The target is an N-6 DNA methylase from Staphylococcus aureus.

Target sequence: MTDKDILRQYELGHQWVKNNDSYENSHKVLDDQVPDILFIERCYQFLKNKGKMAIVLPDSVLTGPKLQYVRNYILKRFKVVGVVSLPYETFIPHGANVKASILLLQKLDSKTMEELNTDGYESFMVDIEKIGYQGNKNGTLIYKIDEKGQYILDENGNKILDEEISEALEGWTEYEAVNEVWSS

Starting minibinder sequence: MEETSEERIERLKRERKEAIKKAKESDDEDAAVQLEKKGHIKVYYEKNPLKSFDKNFKRFVNR

Modelled complex:
């Protein structure tokens, strides 16, 4: 995004400067900004307090040294209740060559986020290595095999995808049921 | 070892609280304590998410 009239509408369309342990908006409009970053702010604007969302972000936003101001923006406005790391192959069948992750977020007010960031909090983390298909244009399916090279079949005689998402969903469901994941 | 399901749950809750307390008292500002691991699933307490999310994310995905 390089349109100054659009960038001007977003706090994340501006340059942020670090002062000690905090980031401040300089009110200087950027020359460009990644649309995924602007989308974070748009979602924040539309969510209700305590509203929940899942967003797919490139890992470069989560770890990049120049993007700490973006992470600071997120972490002051959202509780990060979970992170789902997706394998590189995930988006190749859709024409995207990018390592990305899903963030599970809850919008909370600034007082609540200040308390959470002072006390620390729990996050559910899963590193998905098997997505059930190959990283090619066709998304060729990958099925579970035994040590003899035979397909492992379910109770109905069907092949089972070699994927970890089902296990992750089950784990999340159990974690959410037992823990106070979402702040009141 | 004849721990009931209820005794096991209570012990695990106590162990989690102690692990979090120990991390909070630590001098390590980046402290992250693994509270649970089941296959590729991990639950972590992060002492200072605002400052250390990127470091902890890198540890979790080993990248």
């Amino acid at each position: 995004m390089t349109d100054k009239d659009i960038l001007r509408q977003y706090e994340l369309g501006h340059q942020w400067v670090k002062n000690n342990d905090s980031y401040e908006n300089s009110h200087k409009v950027l020359d460009d900004q990644v649309p995924d970053i602007l989308f974070i702010e748009r979602c924040y604007q539309f969510l209700k307090n305590k509203g929940k969302m899942a967003i797919v972000l490139p890992d470069s936003v989560l770890t990049g040294p120049k993007l700490q101001y973006v992470r600071n923006y997120i972490l002051k406005r959202f509780k990060v209740v979970g992170v789902v790391s997706l394998p590189y192959e995930t988006f190749i069948p859709h024409g995207a060559n990018v390592k990305a992750s899903i963030l599970l977020l809850q919008k909370l007010d600034s007082k609540t986020m200040e308390e959470l960031n002072t006390d620390g909090y729990e996050s559910f983390m899963v590193d998905i290595e098997k997505i059930g298909y190959q990283g090619n244009k066709n998304g060729t399916l990958i099925y579970k095999i035994d040590e003899k090279g035979q397909y492992i079949l379910d109770e109905n005689g069907n092949k089972i995808l070699d994927e970890e998402i089902s296990e992750a969903l089950e784990g999340w469901t159990e974690y959410e049921a037992v823990n106070e994941v979402w702040s009141s | 070892m004849e721990e009931t399901s209820e005794e096991r749950i209570e012990r695990l809750k106590r162990e989690r609280k102690e692990a979090i307390k120990k991390a909070k008292e630590s001098d390590d500002e980046d402290a992250a304590v693994q509270l649970e691991k089941k296959g590729h699933i991990k639950v972590y307490y992060e002492k200072n998410p605002l400052k250390s999310f990127d470091k902890n994310f890198k540890r979790f995905v080993n990248r």

All structures and outcomes here are computed predictions, not laboratory measurements.

Pro49, in the binder's second helix, rests against the target's Gly120 and Tyr121. Is the P49Y variant predicted to hold onto the target as well as the starting design does?

No, it is predicted to hold on less well. The tyrosine reaches the target's Leu75 and Tyr121 and hydrogen-bonds to Ser123, but leaves Gly120. A compact proline may simply fit this spot better than a bulky ring. The starting design remains the current lead.

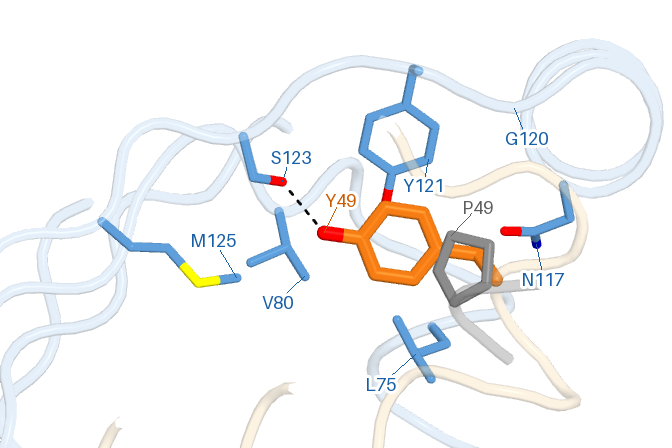
P49Y near the target's Leu75, Gly120, Tyr121 and Ser123, with the old side chain gray, the new one orange and target residues blue. Dashes in these pictures mark polar contacts in a single prediction; the text counts only contacts that most of the models share.

What would you expect if F60V were applied to the binder's second helix, where Phe60 leans on the target's Met125?

Expect roughly unchanged binding. Valine still meets the target's Met125 and also touches Asp127, so a small, branched hydrophobic side chain seems able to stand in for the ring here. The mutation is not carried forward.

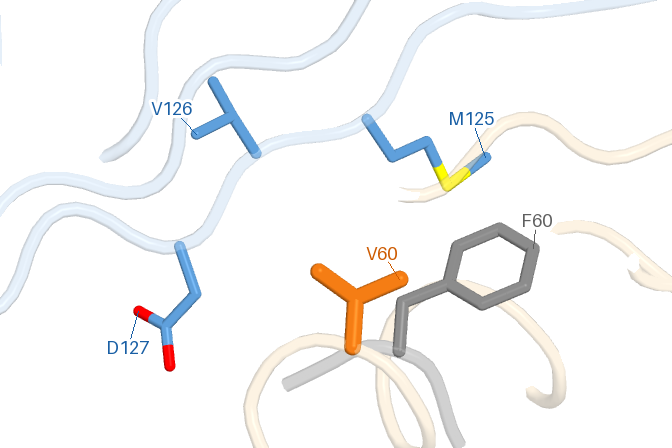
F60V beside the target's Met125, Val126 and Asp127.

Glu46, in the binder's second strand, shares a backbone hydrogen bond with the target's Tyr121. Is predicted binding impaired by E46P?

Yes, it is predicted to be severely impaired. Proline only grazes the target from Gly120 to Ser123, and the bond to Tyr121 disappears, as does the backbone bond between the binder's His40 and the target's Asp127. Proline has no amide hydrogen to donate and restricts the backbone, so it probably disturbs pairing along the strand.

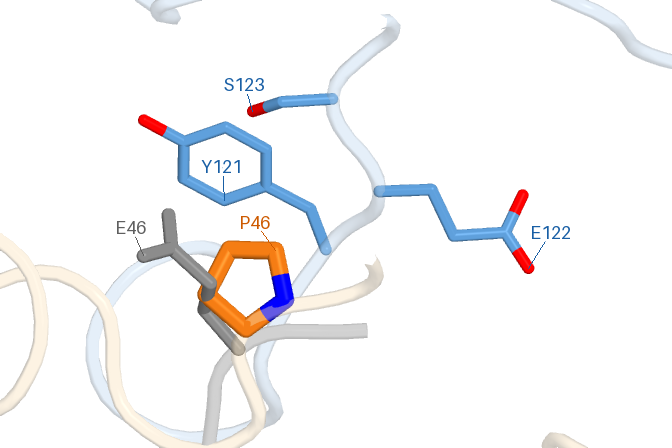
E46P beside the target's Tyr121, Glu122 and Ser123.

Leu35, in the binder's first strand, lies against the target's Glu122. Does the L35K variant keep the modelled grip of the current lead?

No, its modelled grip is weaker. Although lysine could in principle pair with a glutamate, it finds no lasting partner on the target. The candidate apparently gives up a useful packing contact without getting a salt bridge at that position in return.

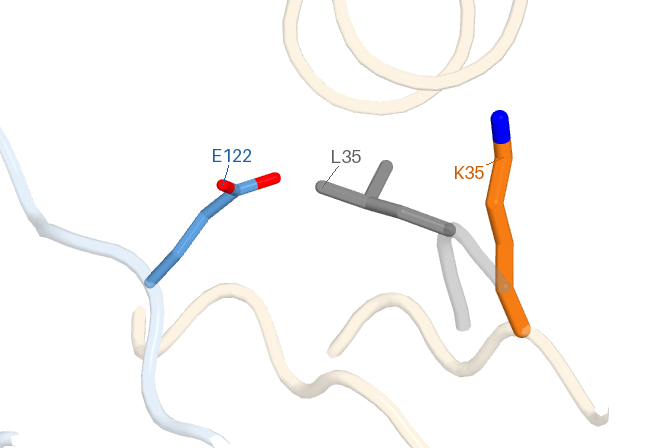
L35K and the target's Glu122.

Val43, in the binder's second strand, touches the target's Tyr175. What would you expect from V43Y?

Expect weaker binding, most likely. The new ring contacts the target's Phe124 and Tyr175 and hydrogen-bonds to the backbone of Gly171. These additions do not explain the decline, though tyrosine may be too large to sit comfortably between the target's strand and helix.

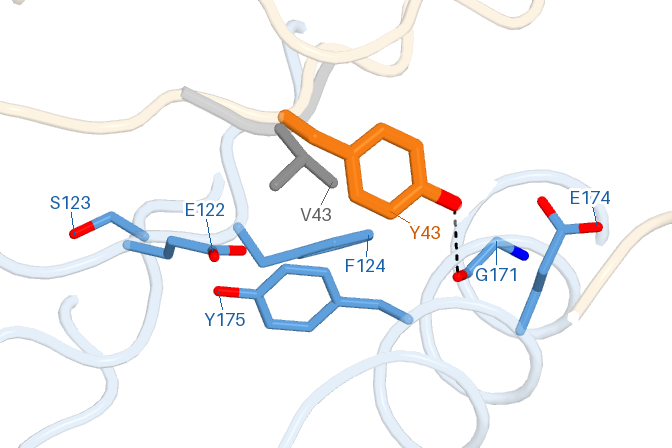
V43Y among the target's Phe124, Gly171 and Tyr175.

Val61, in the binder's second helix, only brushes the target's Ser85 and Asp127. Is computed binding impaired by V61L?

Not at all; it is predicted to be enhanced. Leucine itself makes only glancing contact with the target's Asp59, Ser85 and Asp127. Nearby, however, the binder's Phe53 gains the target's Met125, its Phe60 gains the target's Val126, and its Lys58 hydrogen-bonds to the backbone of the target's Thr63. The longer side chain may help the whole helix settle. This candidate becomes the current lead.

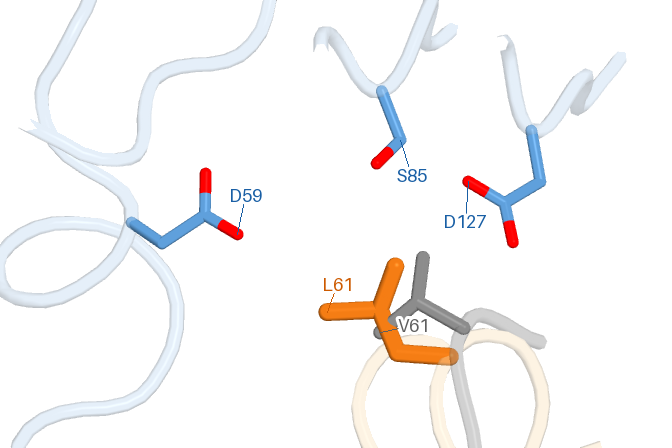
V61L near the target's Asp59, Ser85 and Asp127.

In the current lead, the binder's Phe60 covers the target's Met125, Val126 and Asp127. Is the F60R variant expected to hold on as well as before?

No, it is expected to hold on less well. Arginine keeps only the target's Met125 and forms no salt bridge with Asp127. The contacts that the binder's Phe53 and Lys58 gained with V61L also vanish. A flexible, charged side chain seems a poor cover for this largely nonpolar patch.

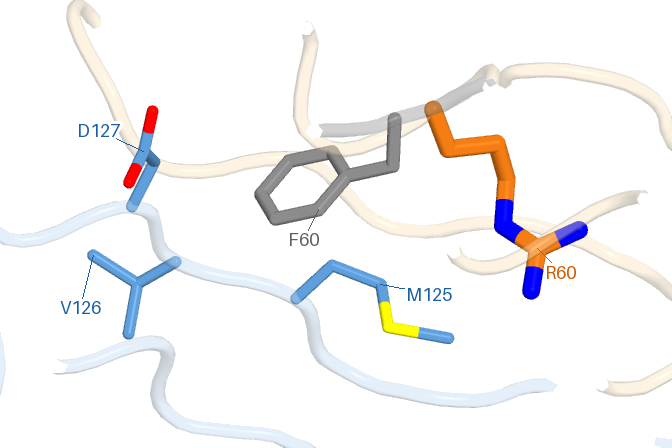
F60R beside the target's Met125, Val126 and Asp127.

What would you expect if V43T were applied to the current lead, replacing the second-strand valine that meets the target's Tyr175?

Expect much weaker binding. Threonine touches the target's Glu122, Phe124 and Tyr175 and hydrogen-bonds to Glu122, while the binder's Leu50, Phe53 and Lys58 lose contacts. Because threonine is nearly the same shape as valine, polarity is the likely problem: a hydroxyl beside aromatic rings must shed water, and the new bond may not repay that cost.

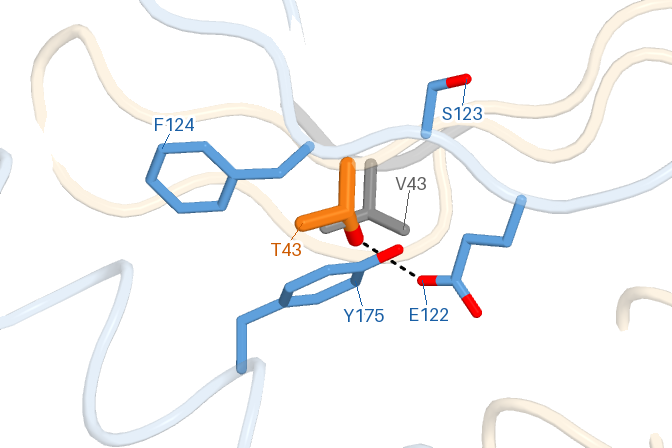
V43T among the target's Glu122, Phe124 and Tyr175.

Phe57, in the binder's second helix, nestles among the target's Asp59, Leu62, Thr63 and Val83. Is predicted binding impaired by F57Y?

Yes, it is impaired in the prediction. Tyrosine keeps those neighbors and adds hydrogen bonds to the target's Asp59 and Ser101, but the binder's Phe53 leaves the target's Met125 and the binder's Lys58 loses its bond to the target's Thr63. Making room for the hydroxyl may nudge the helix out of its better position.

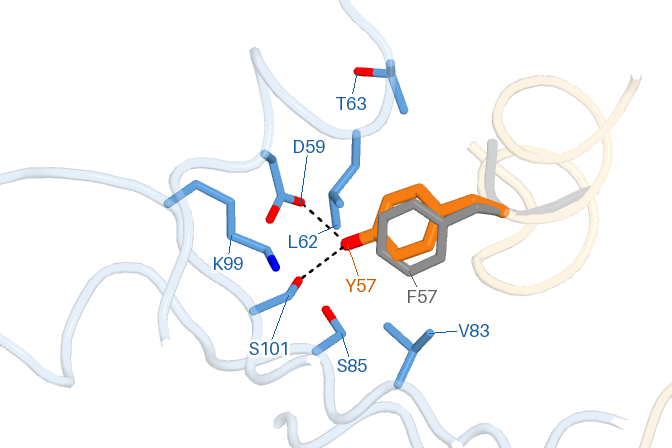
F57Y among the target's Asp59, Leu62, Thr63, Val83 and Ser101.

The binder's Glu46 pairs with the target's Tyr121 through its backbone. Does the E46M variant still hold onto the target as well in the model?

No, its modelled hold is weaker. Methionine preserves the backbone bond and lies against the target's Tyr121, yet the binder's second helix loses contacts, including the salt bridge from its Asp54 to the target's Arg71. This suggests that the glutamate side chain contributes something beyond backbone pairing.

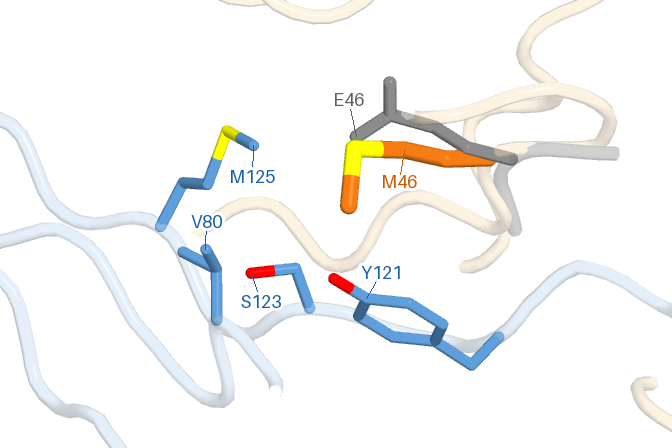
E46M near the target's Val80, Tyr121 and Ser123.

What would you expect from F60M, which replaces the binder's second-helix ring lying over the target's Met125, Val126 and Asp127?

Expect weaker binding, probably. Methionine reaches the target's Met125 and Asp127 but not Val126, and a new salt bridge from the binder's Arg63 to the target's Asp127 does not rescue the candidate. Valine has the same partners and is tolerated in the starting design, so contacts alone do not settle the matter. The position may prefer a less flexible hydrophobic side chain, or the ring may matter more once Leu61 is present.

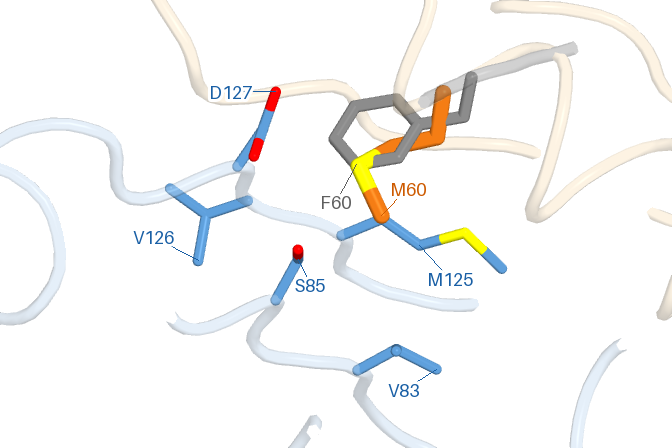
F60M near the target's Met125, Val126 and Asp127.

Is computed binding impaired by E46K, which reverses the charge of the binder's strand residue paired with the target's Tyr121?

Yes, it is computed to be greatly impaired. Lysine keeps the backbone bond, touches the target's Tyr121 and hydrogen-bonds to Ser123, but the binder's Phe53 comes away from the target's Val83 and Met125. With neutral methionine worse and positive lysine far worse, a negative charge seems preferred here, although no charged partner on the target explains why.

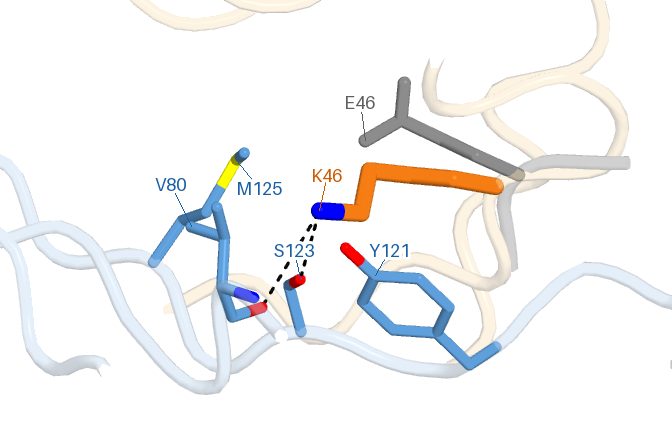
E46K near the target's Tyr121, Ser123 and Met125.

V43W puts tryptophan where the binder's second-strand valine touches the target's Tyr175. Is this variant predicted to hold on as well as the current lead?

No, it is predicted to hold on less well. Tryptophan spreads across the target's Phe124, Glu174, Tyr175 and Val178, while the binder's His40, Leu50 and Phe53 lose contacts. Taken with the tyrosine and threonine candidates, this points to a site that needs a side chain both small and nonpolar.

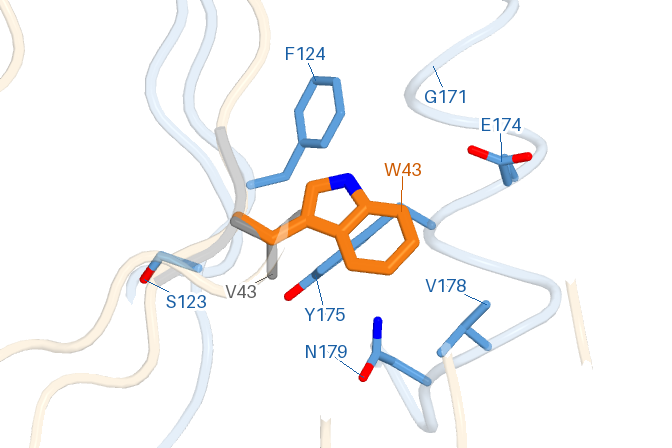
V43W among the target's Phe124, Glu174, Tyr175 and Val178.

Lys42, in the binder's second strand, forms a backbone hydrogen bond with the target's Met125. What would you expect if K42Y were applied?

Expect stronger binding, probably. Tyrosine makes the same backbone bond and adds no target contact of its own. Elsewhere, the binder's Glu46 gains a hydrogen bond to the target's Ser123 and the binder's Arg16 reaches the target's Asn179, though some second-helix contacts are lost. The benefit is presumably indirect, perhaps because tyrosine favors strand geometry and steadies the binding edge. K42Y joins V61L in the current lead.

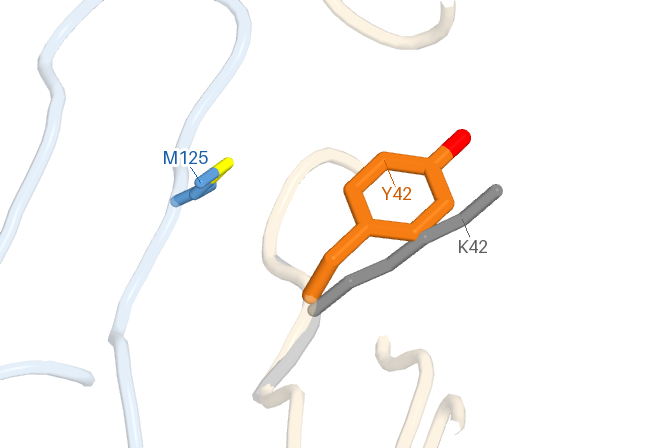
K42Y and the target's Met125.

Ile41, in the binder's second strand, sits against the target's Phe124 and Val126. Is predicted binding impaired by I41S?

Yes, it is predicted to be impaired. Serine retains the target's Phe124 but loses Val126, and the binder's Glu46 lets go of the target's Ser123. A small polar side chain probably leaves this hydrophobic surface poorly covered, and it may also support the strand less well than isoleucine does.

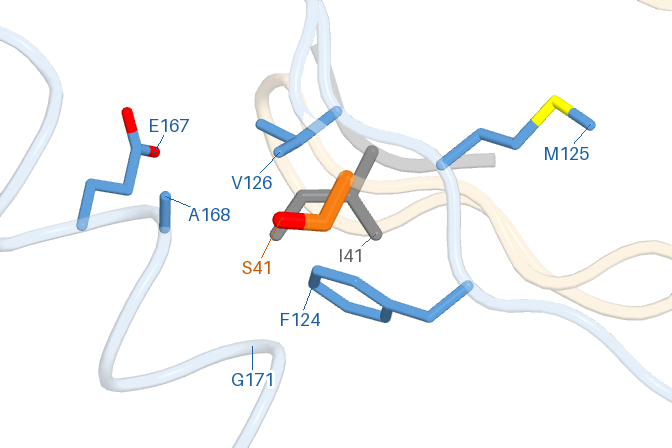
I41S near the target's Phe124, Val126 and Ala168.

Tyr44, in the same binder strand, pairs with the backbone of the target's Ser123 and lays its ring on Met125. Is the Y44T variant expected to hold on as well as before?

No, it is expected to hold on far less well. Threonine keeps the backbone bond but no longer reaches the target's Met125, and the binder's Glu46 again loses the target's Ser123. Since threonine generally suits strands, the missing ring is the likelier cause. The current lead stays as it is.

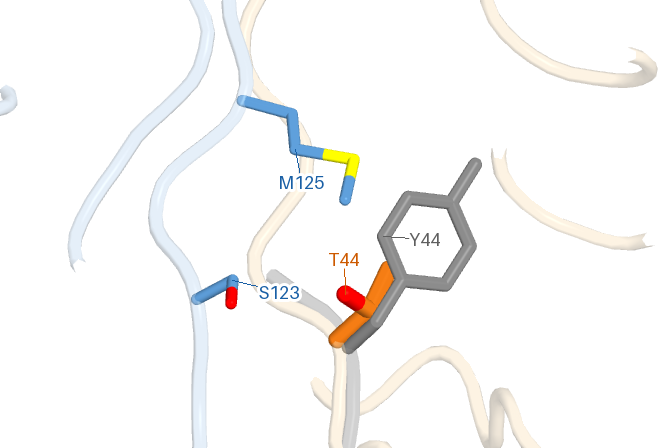
Y44T beside the target's Ser123 and Met125.

Which candidate comes out best overall?

It is V61L+K42Y, which is predicted to bind far better than the starting design and has a confidently modelled interface.

Its sequence: MEETSEERIERLKRERKEAIKKAKESDDEDAAVQLEKKGHIYVYYEKNPLKSFDKNFKRFLNR

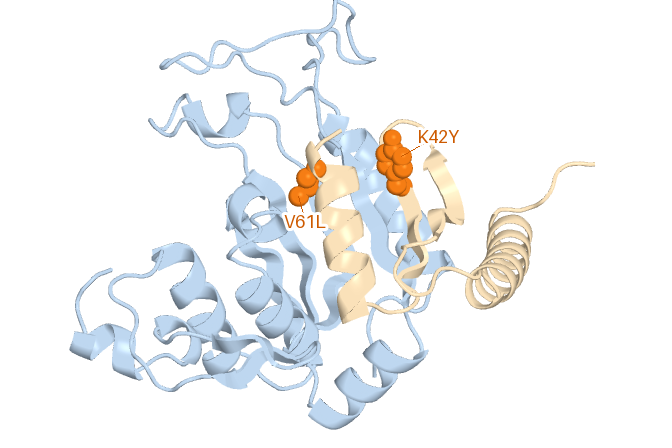
The final complex, with the target pale blue, the binder pale orange and the side chains of V61L+K42Y as orange spheres.

What does this target want from a binder?

The predictions favor a binder strand, from His40 to Glu46, whose backbone pairs with the target from Tyr121 to Asp127. Along that strand, they prefer hydrophobic isoleucine at 41 against the target's Phe124 and Val126, small nonpolar valine at 43 against Tyr175, and an aromatic ring at 44 over Met125. Glutamate fares best at 46, and tyrosine outranks lysine at 42. In the binder's first strand, leucine is preferred to lysine at 35.

They also favor a hydrophobic face on the binder's second helix, with compact Pro49, unhydroxylated Phe57 and Phe60 kept, and leucine rather than valine at 61. The binder's Leu50 and Phe53 complete that face, and its first helix meets the target around Glu174 and Val178, though no mutation tests those residues directly.

The predictions argue against proline in the pairing strand, polar replacements at binder positions 41 and 43, large rings at 43 and 49, loss of the ring at 44, and positive charge at 46 or 60. An added hydrogen bond is no guarantee of improvement: several lower-ranked candidates gain one at the mutated residue, while both retained mutations appear to act through the rest of the interface.